# Reshaping a nanobody against ribosomal protein bS16

A tyrosine stood on a strand of the target, just before a proline-rich loop and near a helix carrying an arginine and another tyrosine. Together they formed the site for a nanobody designed against bS16, a small ribosomal subunit protein from Chloroflexota. All structures and binding changes here came from a computational model assessing predicted interfaces, and none were measured.

Target sequence: MIKLRLRRTGSKKRPSYRIVVAPSTAPRDGRFLEIVGYYNPLNDPPTVSVKEARLFHWLSVGGQMTDSLKRILKYHGTIERYNLFKSGELTKEDLDVDTDKEGKVAESTETEVSEVEAPEIEMPEVELPTSG

Starting nanobody: QVQLVESGGGLVQAGASLRLSCAASGSIDDDDLERVGWYRQAPGKQRELVAAIFVIVDAENYADSVKGRFTISRDRAKNMVYLQMNSLKPEDTAVYYCNFRIFEKYKFTNSWGQGTQVTVSS

Predicted complex (target, then binder):
Amino acid sequence: MIKLRLRRTGSKKRPSYRIVVAPSTAPRDGRFLEIVGYYNPLNDPPTVSVKEARLFHWLSVGGQMTDSLKRILKYHGTIERYNLFKSGELTKEDLDVDTDKEGKVAESTETEVSEVEAPEIEMPEVELPTSG
Amino acid sequence: QVQLVESGGGLVQAGASLRLSCAASGSIDDDDLERVGWYRQAPGKQRELVAAIFVIVDAENYADSVKGRFTISRDRAKNMVYLQMNSLKPEDTAVYYCNFRIFEKYKFTNSWGQGTQVTVSS
Repeated sequence: MIKLRLRRTGSKKRPSYRIVVAPSTAPRDGRFLEIVGYYNPLNDPPTVSVKEARLFHWLSVGGQMTDSLKRILKYHGTIERYNLFKSGELTKEDLDVDTDKEGKVAESTETEVSEVEAPEIEMPEVELPTSG
Repeated sequence: QVQLVESGGGLVQAGASLRLSCAASGSIDDDDLERVGWYRQAPGKQRELVAAIFVIVDAENYADSVKGRFTISRDRAKNMVYLQMNSLKPEDTAVYYCNFRIFEKYKFTNSWGQGTQVTVSS
């Protein structure tokens, strides 16, 4: 059975997580099949990055999310987008369209989509509060 | 709406210990609570994160400057958050703020207490 879960990648002082696909028999810190995103809780707001095409593929072939991952992806809006994908309201071409922020594709945002490259996610820093 | 009240601050000598408490009241759904933590702000400085518990992943984070001298803890049943501060230094002098980060329908809301003064004399 395939699980989608969080795998810690930061030092014990700086929590940072990959979203990974792994066999359910694998240890939490052990082998995984694929990285499909990142969660960085030290930012405010926390940052979430998702490779939607890869994530939705694994979900559609029966992959199961842990409760922690499900909560984070609900916050990010990914669960709603997966439901729209299952219903056919989103198609494969609608996925990952806003993840490339290197400047070329984002110019004329709504009409054309090119292939997505996931940038390396910056590690969270101690945040300077601006609200409150 | 969550209201936070800090207590336990005061004036102490370097090397001493203090325990800060944060009492949370109001409607708190643990499923919506993403982070609890302590920030501090010294005069003329920016507010900085001191310690946090990331509730969803059950992980802790501490500022480097508190190098295992501080311990954050939480009592879920009493809606209390604590900061145990040991081996206090004059550099720890600041107003300490309790903070809850709550997830609500695709956005985070930060709730803050009014702060409690900690002063460490040399």

Numbering runs sequentially along each chain, not by an antibody scheme. Each design was built on the running best and compared with it.

## The strand tyrosines and the proline-rich loop

The first design put alanine in place of Glu34, a CDR1 residue that hydrogen-bonded to the target's Tyr39. For this binder, the substitution was predicted to hinder binding severely. No reliable complex emerged, suggesting that the position needed a polar or charged group that a methyl could not supply.

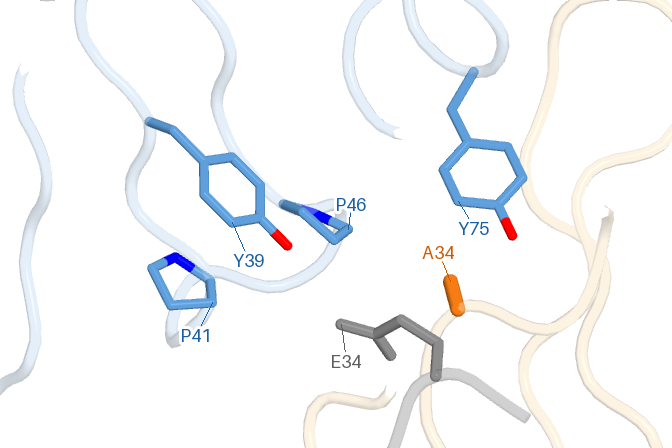
Alanine in place of Glu34 near the target's Tyr39 and Tyr75, with the old side chain gray, the new one orange and target residues blue. Here and below, any dashes link polar atoms that lie close in one sampled model; the discussion ignores those that don't recur across predictions.

Next came aspartate in place of Phe54 in CDR2 and tyrosine in place of Phe103 in CDR3. Phe54 had rested on the target's Pro15, Pro41 and Leu42, and Phe103 on its Tyr75. Against the running best, the pair was predicted to leave binding about unchanged, and it was not kept. Asp54 hydrogen-bonded to the target's Tyr39, and Tyr103 additionally reached its Lys74. As the binder shifted, its Arg35 gained a salt bridge to the target's Asp44, while its Glu34 and Arg101 lost hydrogen bonds. Gains and losses may have cancelled.

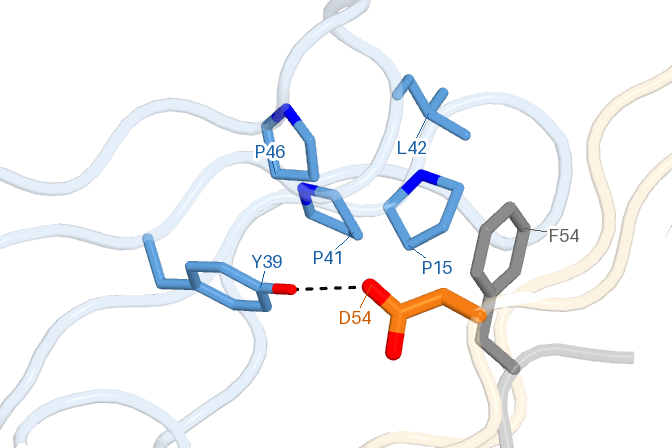
Aspartate in place of Phe54, with the target's Pro15, Tyr39, Pro41 and Leu42.

Glutamine was then examined in place of Val57, a CDR2 residue nestled against the target's Tyr17 and Tyr39. The predicted call was greatly reduced binding. The model could not place the binder with confidence, perhaps because a longer, polar side chain suited this aromatic surface poorly.

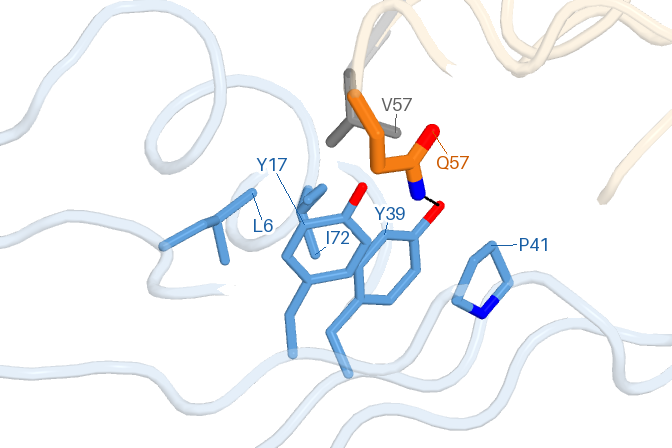
Glutamine in place of Val57, with the target's Leu6, Tyr17 and Tyr39.

Another design offered the same two target rings a tyrosine in place of Val57. When it went in, predicted affinity fell sharply, again without a dependable pose. Since an aromatic replacement also failed, limited room seemed a likelier explanation than polarity alone.

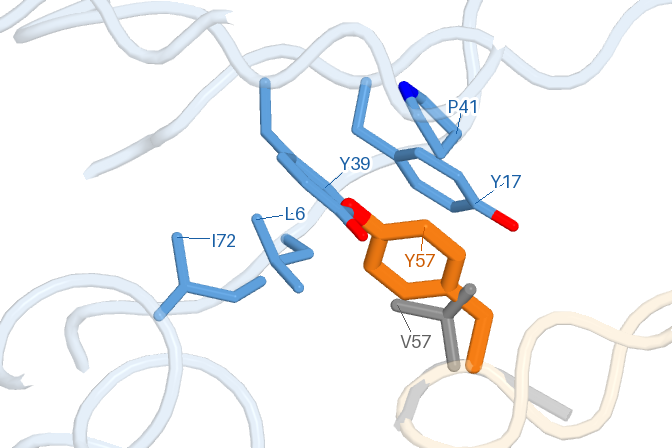
Tyrosine in place of Val57, laid onto the earlier design's pose near the target's Tyr17 and Tyr39.

In CDR3, lysine in place of Arg101 came with threonine in place of Phe108. Arg101 had hydrogen-bonded to the backbone of the target's Pro41 and Asn43, formed a salt bridge with Asp44 and leaned on Pro46. Phe108 had covered the target's Pro46 and Tyr75. With both substitutions included, the binder was expected to underperform the running best badly, and its placement became uncertain. Lysine lacks arginine's broad array of hydrogen-bond donors, and threonine covers less surface than phenylalanine, so either could have been responsible.

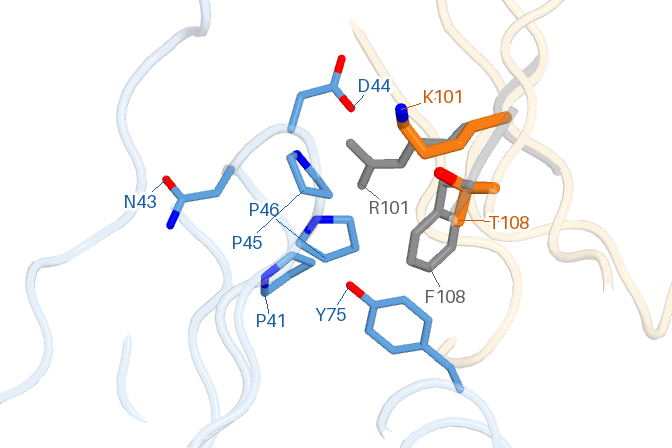
Lysine in place of Arg101 and threonine in place of Phe108, laid onto the earlier design's pose near the target's Asp44, Pro46 and Tyr75.

Tryptophan in place of Phe54 presented a larger ring to the target's Pro15, Pro41 and Leu42. For this substitution, the model expected binding to fall steeply. It found no convincing arrangement, possibly because the indole was too bulky for the patch.

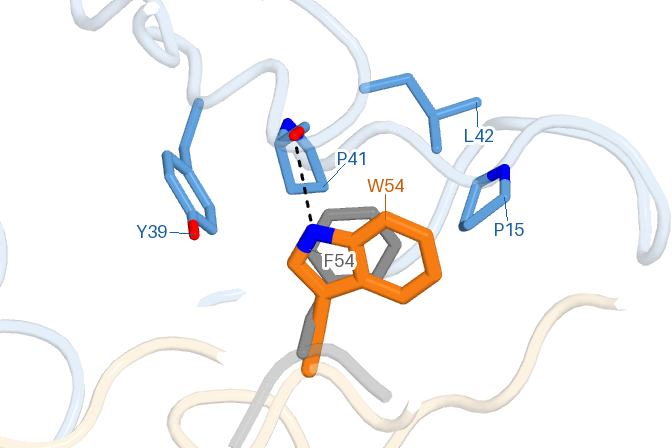
Tryptophan in place of Phe54, with the target's Pro15, Pro41 and Leu42.

## The rim and the loop contacts

In CDR1, glutamate went in place of Asp30, which had only grazed the target's Arg71. For this binder, the substitution was predicted to help binding, and the design became the running best. The nanobody resettled, with Glu30 making a backbone hydrogen bond to the target's Arg71 and Glu34 packing against its Tyr75. No new salt bridge appeared, so the benefit may have come from better seating of the loop.

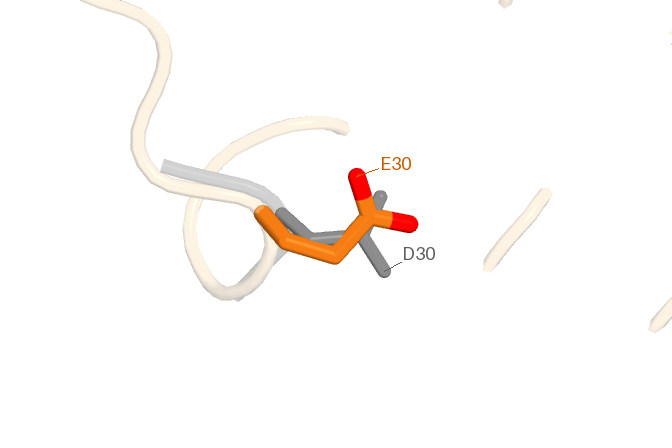
Glutamate in place of Asp30, with the old binder laid onto the new pose and no target residue close enough to draw.

Arginine was tried in place of Lys107, a CDR3 residue with no consistent target contact. Against the running best, it was predicted to make a poorer binder. Arg107 only brushed the target's Tyr75, while the binder's Asp31, Glu34 and Ile56 lost their contacts with that residue as the pose moved. Even a charge-preserving change at the rim could apparently disturb its surroundings.

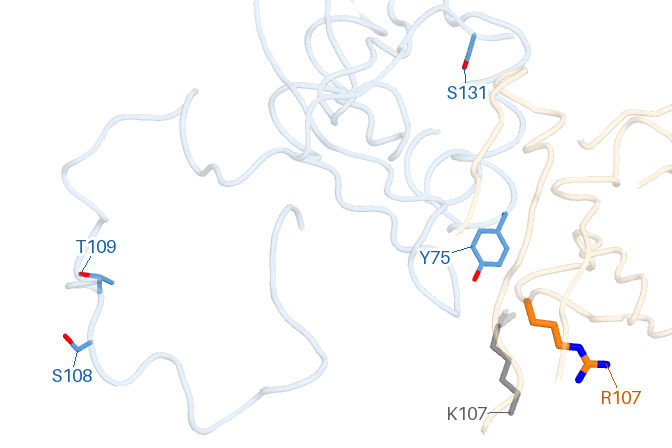
Arginine in place of Lys107, with the target's Tyr75, Ser108, Thr109 and Ser131.

Histidine in place of Phe54, at the target's Pro15, Pro41 and Leu42 patch, was paired with tyrosine in place of Phe103, beside the target's Tyr75. The predicted call was reduced binding. His54 hydrogen-bonded to the target's Pro41 backbone but left Pro15, and Tyr103 again reached Lys74. The binder's Arg35 gained its salt bridge, while Glu34 and Arg101 lost hydrogen bonds. These exchanges resembled those of the Asp54 design, so they did not readily explain the poorer result.

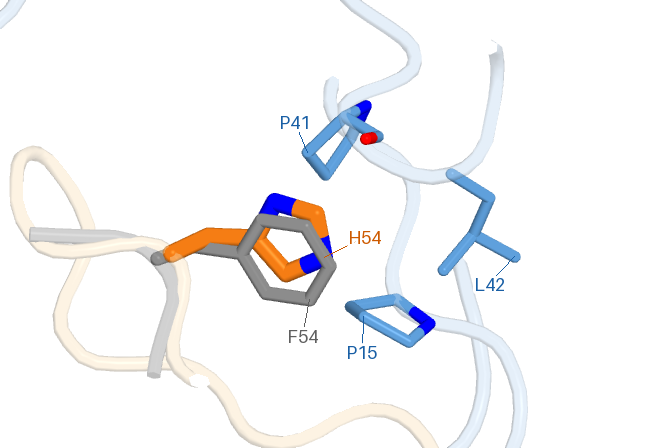
Histidine in place of Phe54, with the target's Pro15, Pro41 and Leu42.

Tyrosine in place of Arg101 changed the residue that engaged the target's Pro41, Asn43, Asp44 and Pro46. With tyrosine there, modelled affinity dropped heavily, and no trustworthy complex formed. A neutral phenol presumably could not replace both the salt bridge and the hydrogen bonds to the loop's backbone.

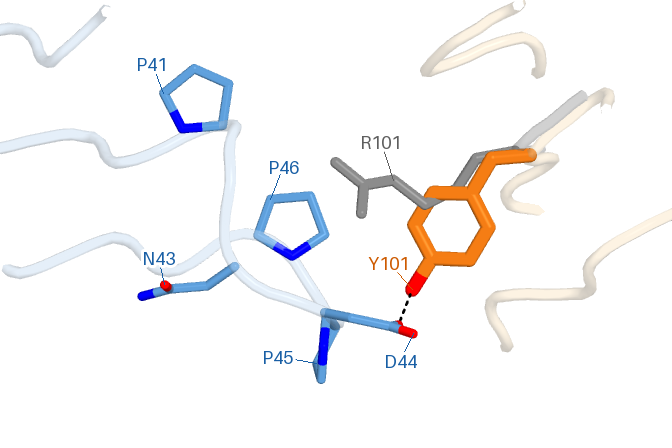
Tyrosine in place of Arg101, with the target's Pro41, Asn43, Asp44 and Pro46.

Serine went in place of Ala59, a CDR2 residue touching the target's Pro15. As long as it was included, the binder was expected to trail the running best by a wide margin. Ser59 hydrogen-bonded to the target's Arg8, but the binder shifted: Phe54 left the target's Pro15, and Asp31 and Glu34 left its Tyr75. The new bond seemingly came at the expense of the wider fit.

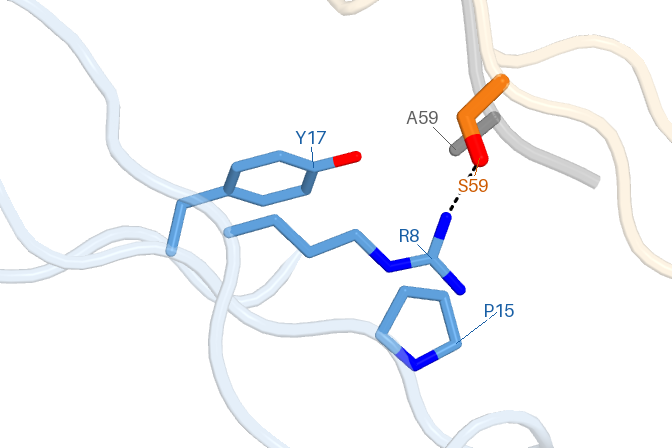
Serine in place of Ala59, with the target's Arg8, Pro15 and Tyr17.

## The helical face and its neighbors

One design combined glutamate in place of Asp31 with phenylalanine in place of Glu34. Asp31 had made backbone hydrogen bonds with the target's Arg71 and Tyr75, while Glu34 had contacted its Tyr39 and Tyr75. For this pair, the model expected a large fall in binding, and it gave no credible pose. Losing the acid at position 34 was a plausible cause, as with alanine, though the substitutions could not be separated.

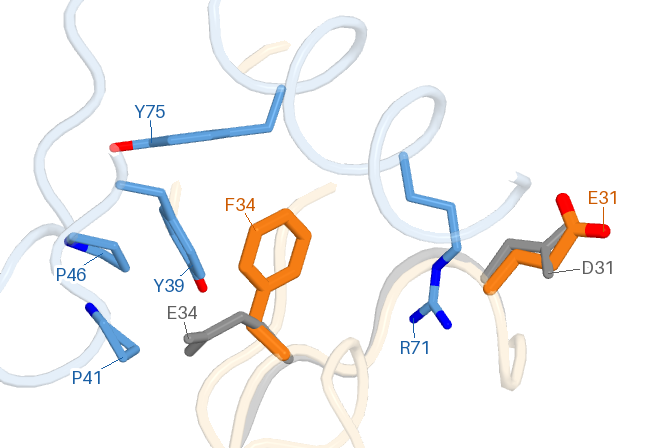
Glutamate in place of Asp31 and phenylalanine in place of Glu34, with the target's Tyr39, Arg71 and Tyr75.

Methionine in place of Val57, against the target's Tyr17 and Tyr39, was accompanied by threonine in place of Lys107, which had no lasting contact. For this binder, the combination was predicted to hinder binding greatly, leaving the complex unresolved. The result fitted a preference for a compact residue at position 57, although Thr107 may have contributed.

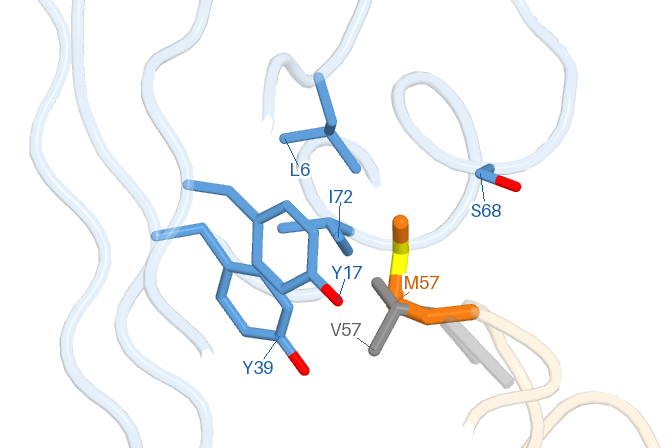
Methionine in place of Val57, with the target's Leu6, Tyr17, Tyr39 and Ile72.

Tryptophan went in place of Asp31, whose backbone hydrogen bonds involved the target's Arg71 and Tyr75. Against the running best, this was predicted to give a weaker binder. Trp31 kept the Arg71 bond and packed against that residue, but lost the Tyr75 bond. Extra packing by the binder's Tyr106 and Phe108 apparently did not compensate.

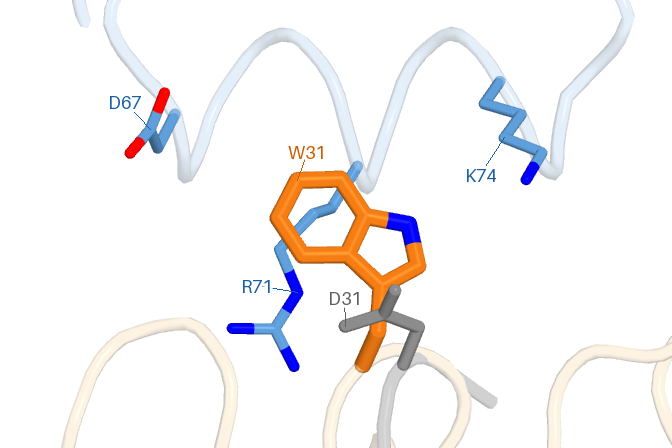
Tryptophan in place of Asp31, with the target's Asp67, Arg71 and Lys74.

Leucine in place of Asp32 was examined with tyrosine in place of Ile56. Asp32 had skimmed the target's Tyr75, whereas Ile56, in CDR2, had lain against its Ser68, Arg71, Ile72 and Tyr75. The computed verdict was diminished binding. Leu32 made no stable contact, and Tyr56 had a backbone hydrogen bond to the target's Ser68 but no longer touched Tyr75. The binder's Asp31 gained a salt bridge to Arg71, yet CDR1 lost other contacts with the helix. The larger ring may have displaced that loop, though Leu32 could also have done so.

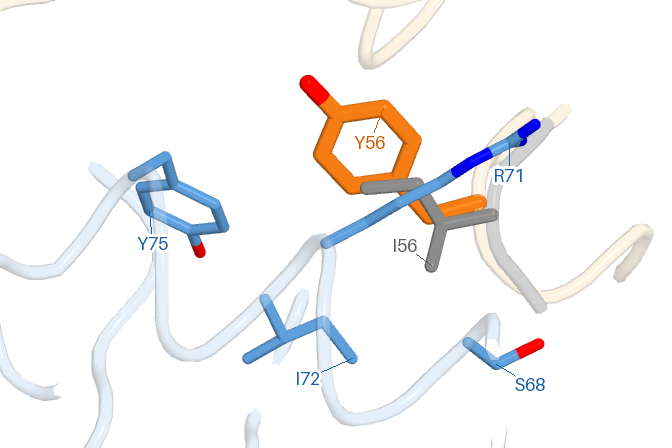
Tyrosine in place of Ile56, with the target's Ser68, Arg71, Ile72 and Tyr75.

Valine in place of Ile56, on the same helical patch, came with lysine in place of Tyr106, a CDR3 residue by then lacking steady contact. When both went in, predicted affinity rose, and both were carried forward. In a shifted pose, Val56 preserved the packing and added a backbone hydrogen bond to the target's Ser68, while Lys106 formed a salt bridge with its Glu80. A compact fit, complementary charge or both could have explained the gain.

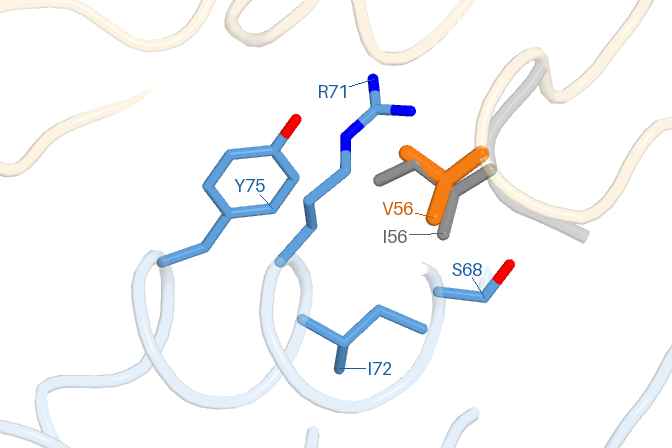
Valine in place of Ile56, with the target's Ser68, Arg71, Ile72 and Tyr75.

Proline was tried in place of Asp31, which still made backbone hydrogen bonds with the target's Arg71 and Tyr75. With it included, the binder was expected to track the running best closely, and it was not adopted. Both bonds survived a change in pose, suggesting that backbone placement mattered more here than the acidic side chain.

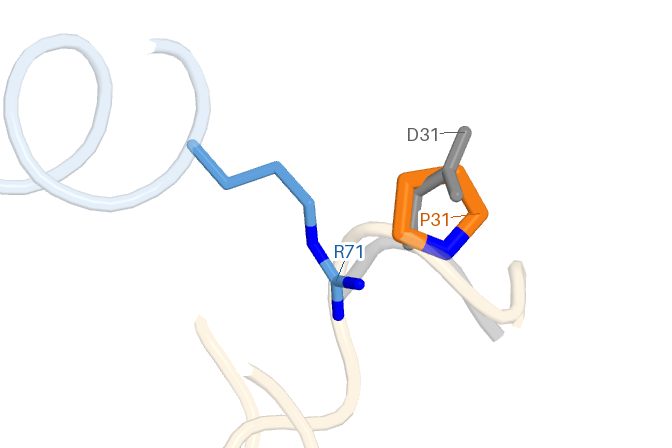
Proline in place of Asp31, with the target's Arg71.

Aspartate in place of Glu34 shortened the side chain that hydrogen-bonded to the target's Tyr39 and packed against its Tyr75. For this substitution, the model expected binding to rise, and it joined the running best. Asp34 touched the target only lightly, so the Tyr39 bond proved dispensable. Elsewhere, the binder's Leu33 gained a backbone hydrogen bond to the target's Arg71, Phe108 reached Pro45, and Asn110 hydrogen-bonded to Asp44. The shorter acid may have let the neighboring loops settle closer.

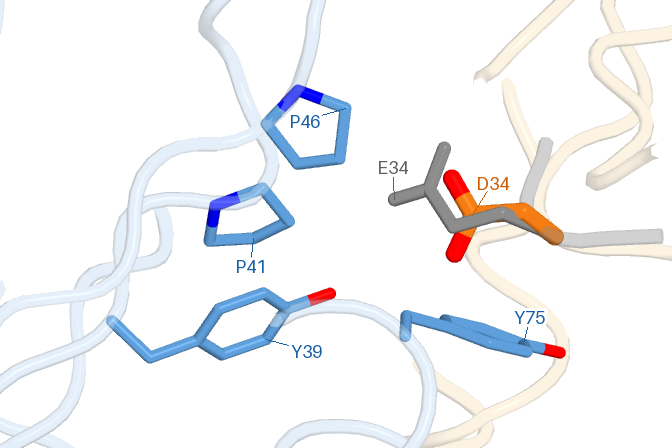
Aspartate in place of Glu34, with the target's Tyr39, Pro41, Pro46 and Tyr75.

## What the target wanted from a binder

The overall best design carried Glu30, Asp34, Val56 and Lys106. Its modelled interface was confident, and it was predicted to bind far better than the starting nanobody.

Final nanobody: QVQLVESGGGLVQAGASLRLSCAASGSIDEDDLDRVGWYRQAPGKQRELVAAIFVVVDAENYADSVKGRFTISRDRAKNMVYLQMNSLKPEDTAVYYCNFRIFEKKKFTNSWGQGTQVTVSS

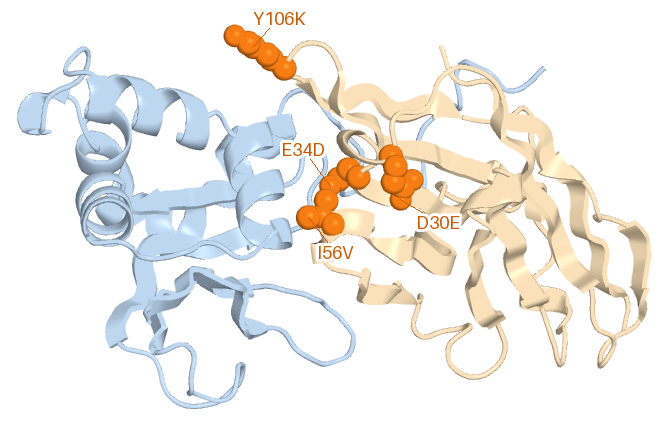
The whole final complex, with the target pale blue, the binder pale orange and side chains that differ from the start as orange spheres.

At the target's proline-rich loop, the predictions favored arginine at binder position 101, pairing with Asp44 and the nearby backbone. Phenylalanines at binder positions 54, 103 and 108 covered the target's prolines, Leu42 and Tyr75, although aspartate at 54 with tyrosine at 103 was tolerated. Compact nonpolar residues suited CDR2: valine at 56 against the helix, valine at 57 against the target's Tyr17, and alanine at 59.

CDR1 did best with glutamate at 30, a short acid at 34, and its backbone positioned to hydrogen-bond with the target's Arg71 and Tyr75. Lysine at binder position 106 complemented the target's Glu80, though it was never tested alone.

The predictions argued against longer side chains at binder position 57, tryptophan at 31 or 54, arginine at 107, and losing either the acid at 34 or the arginine at 101. They also discouraged gaining an isolated polar contact at the cost of the surrounding fit.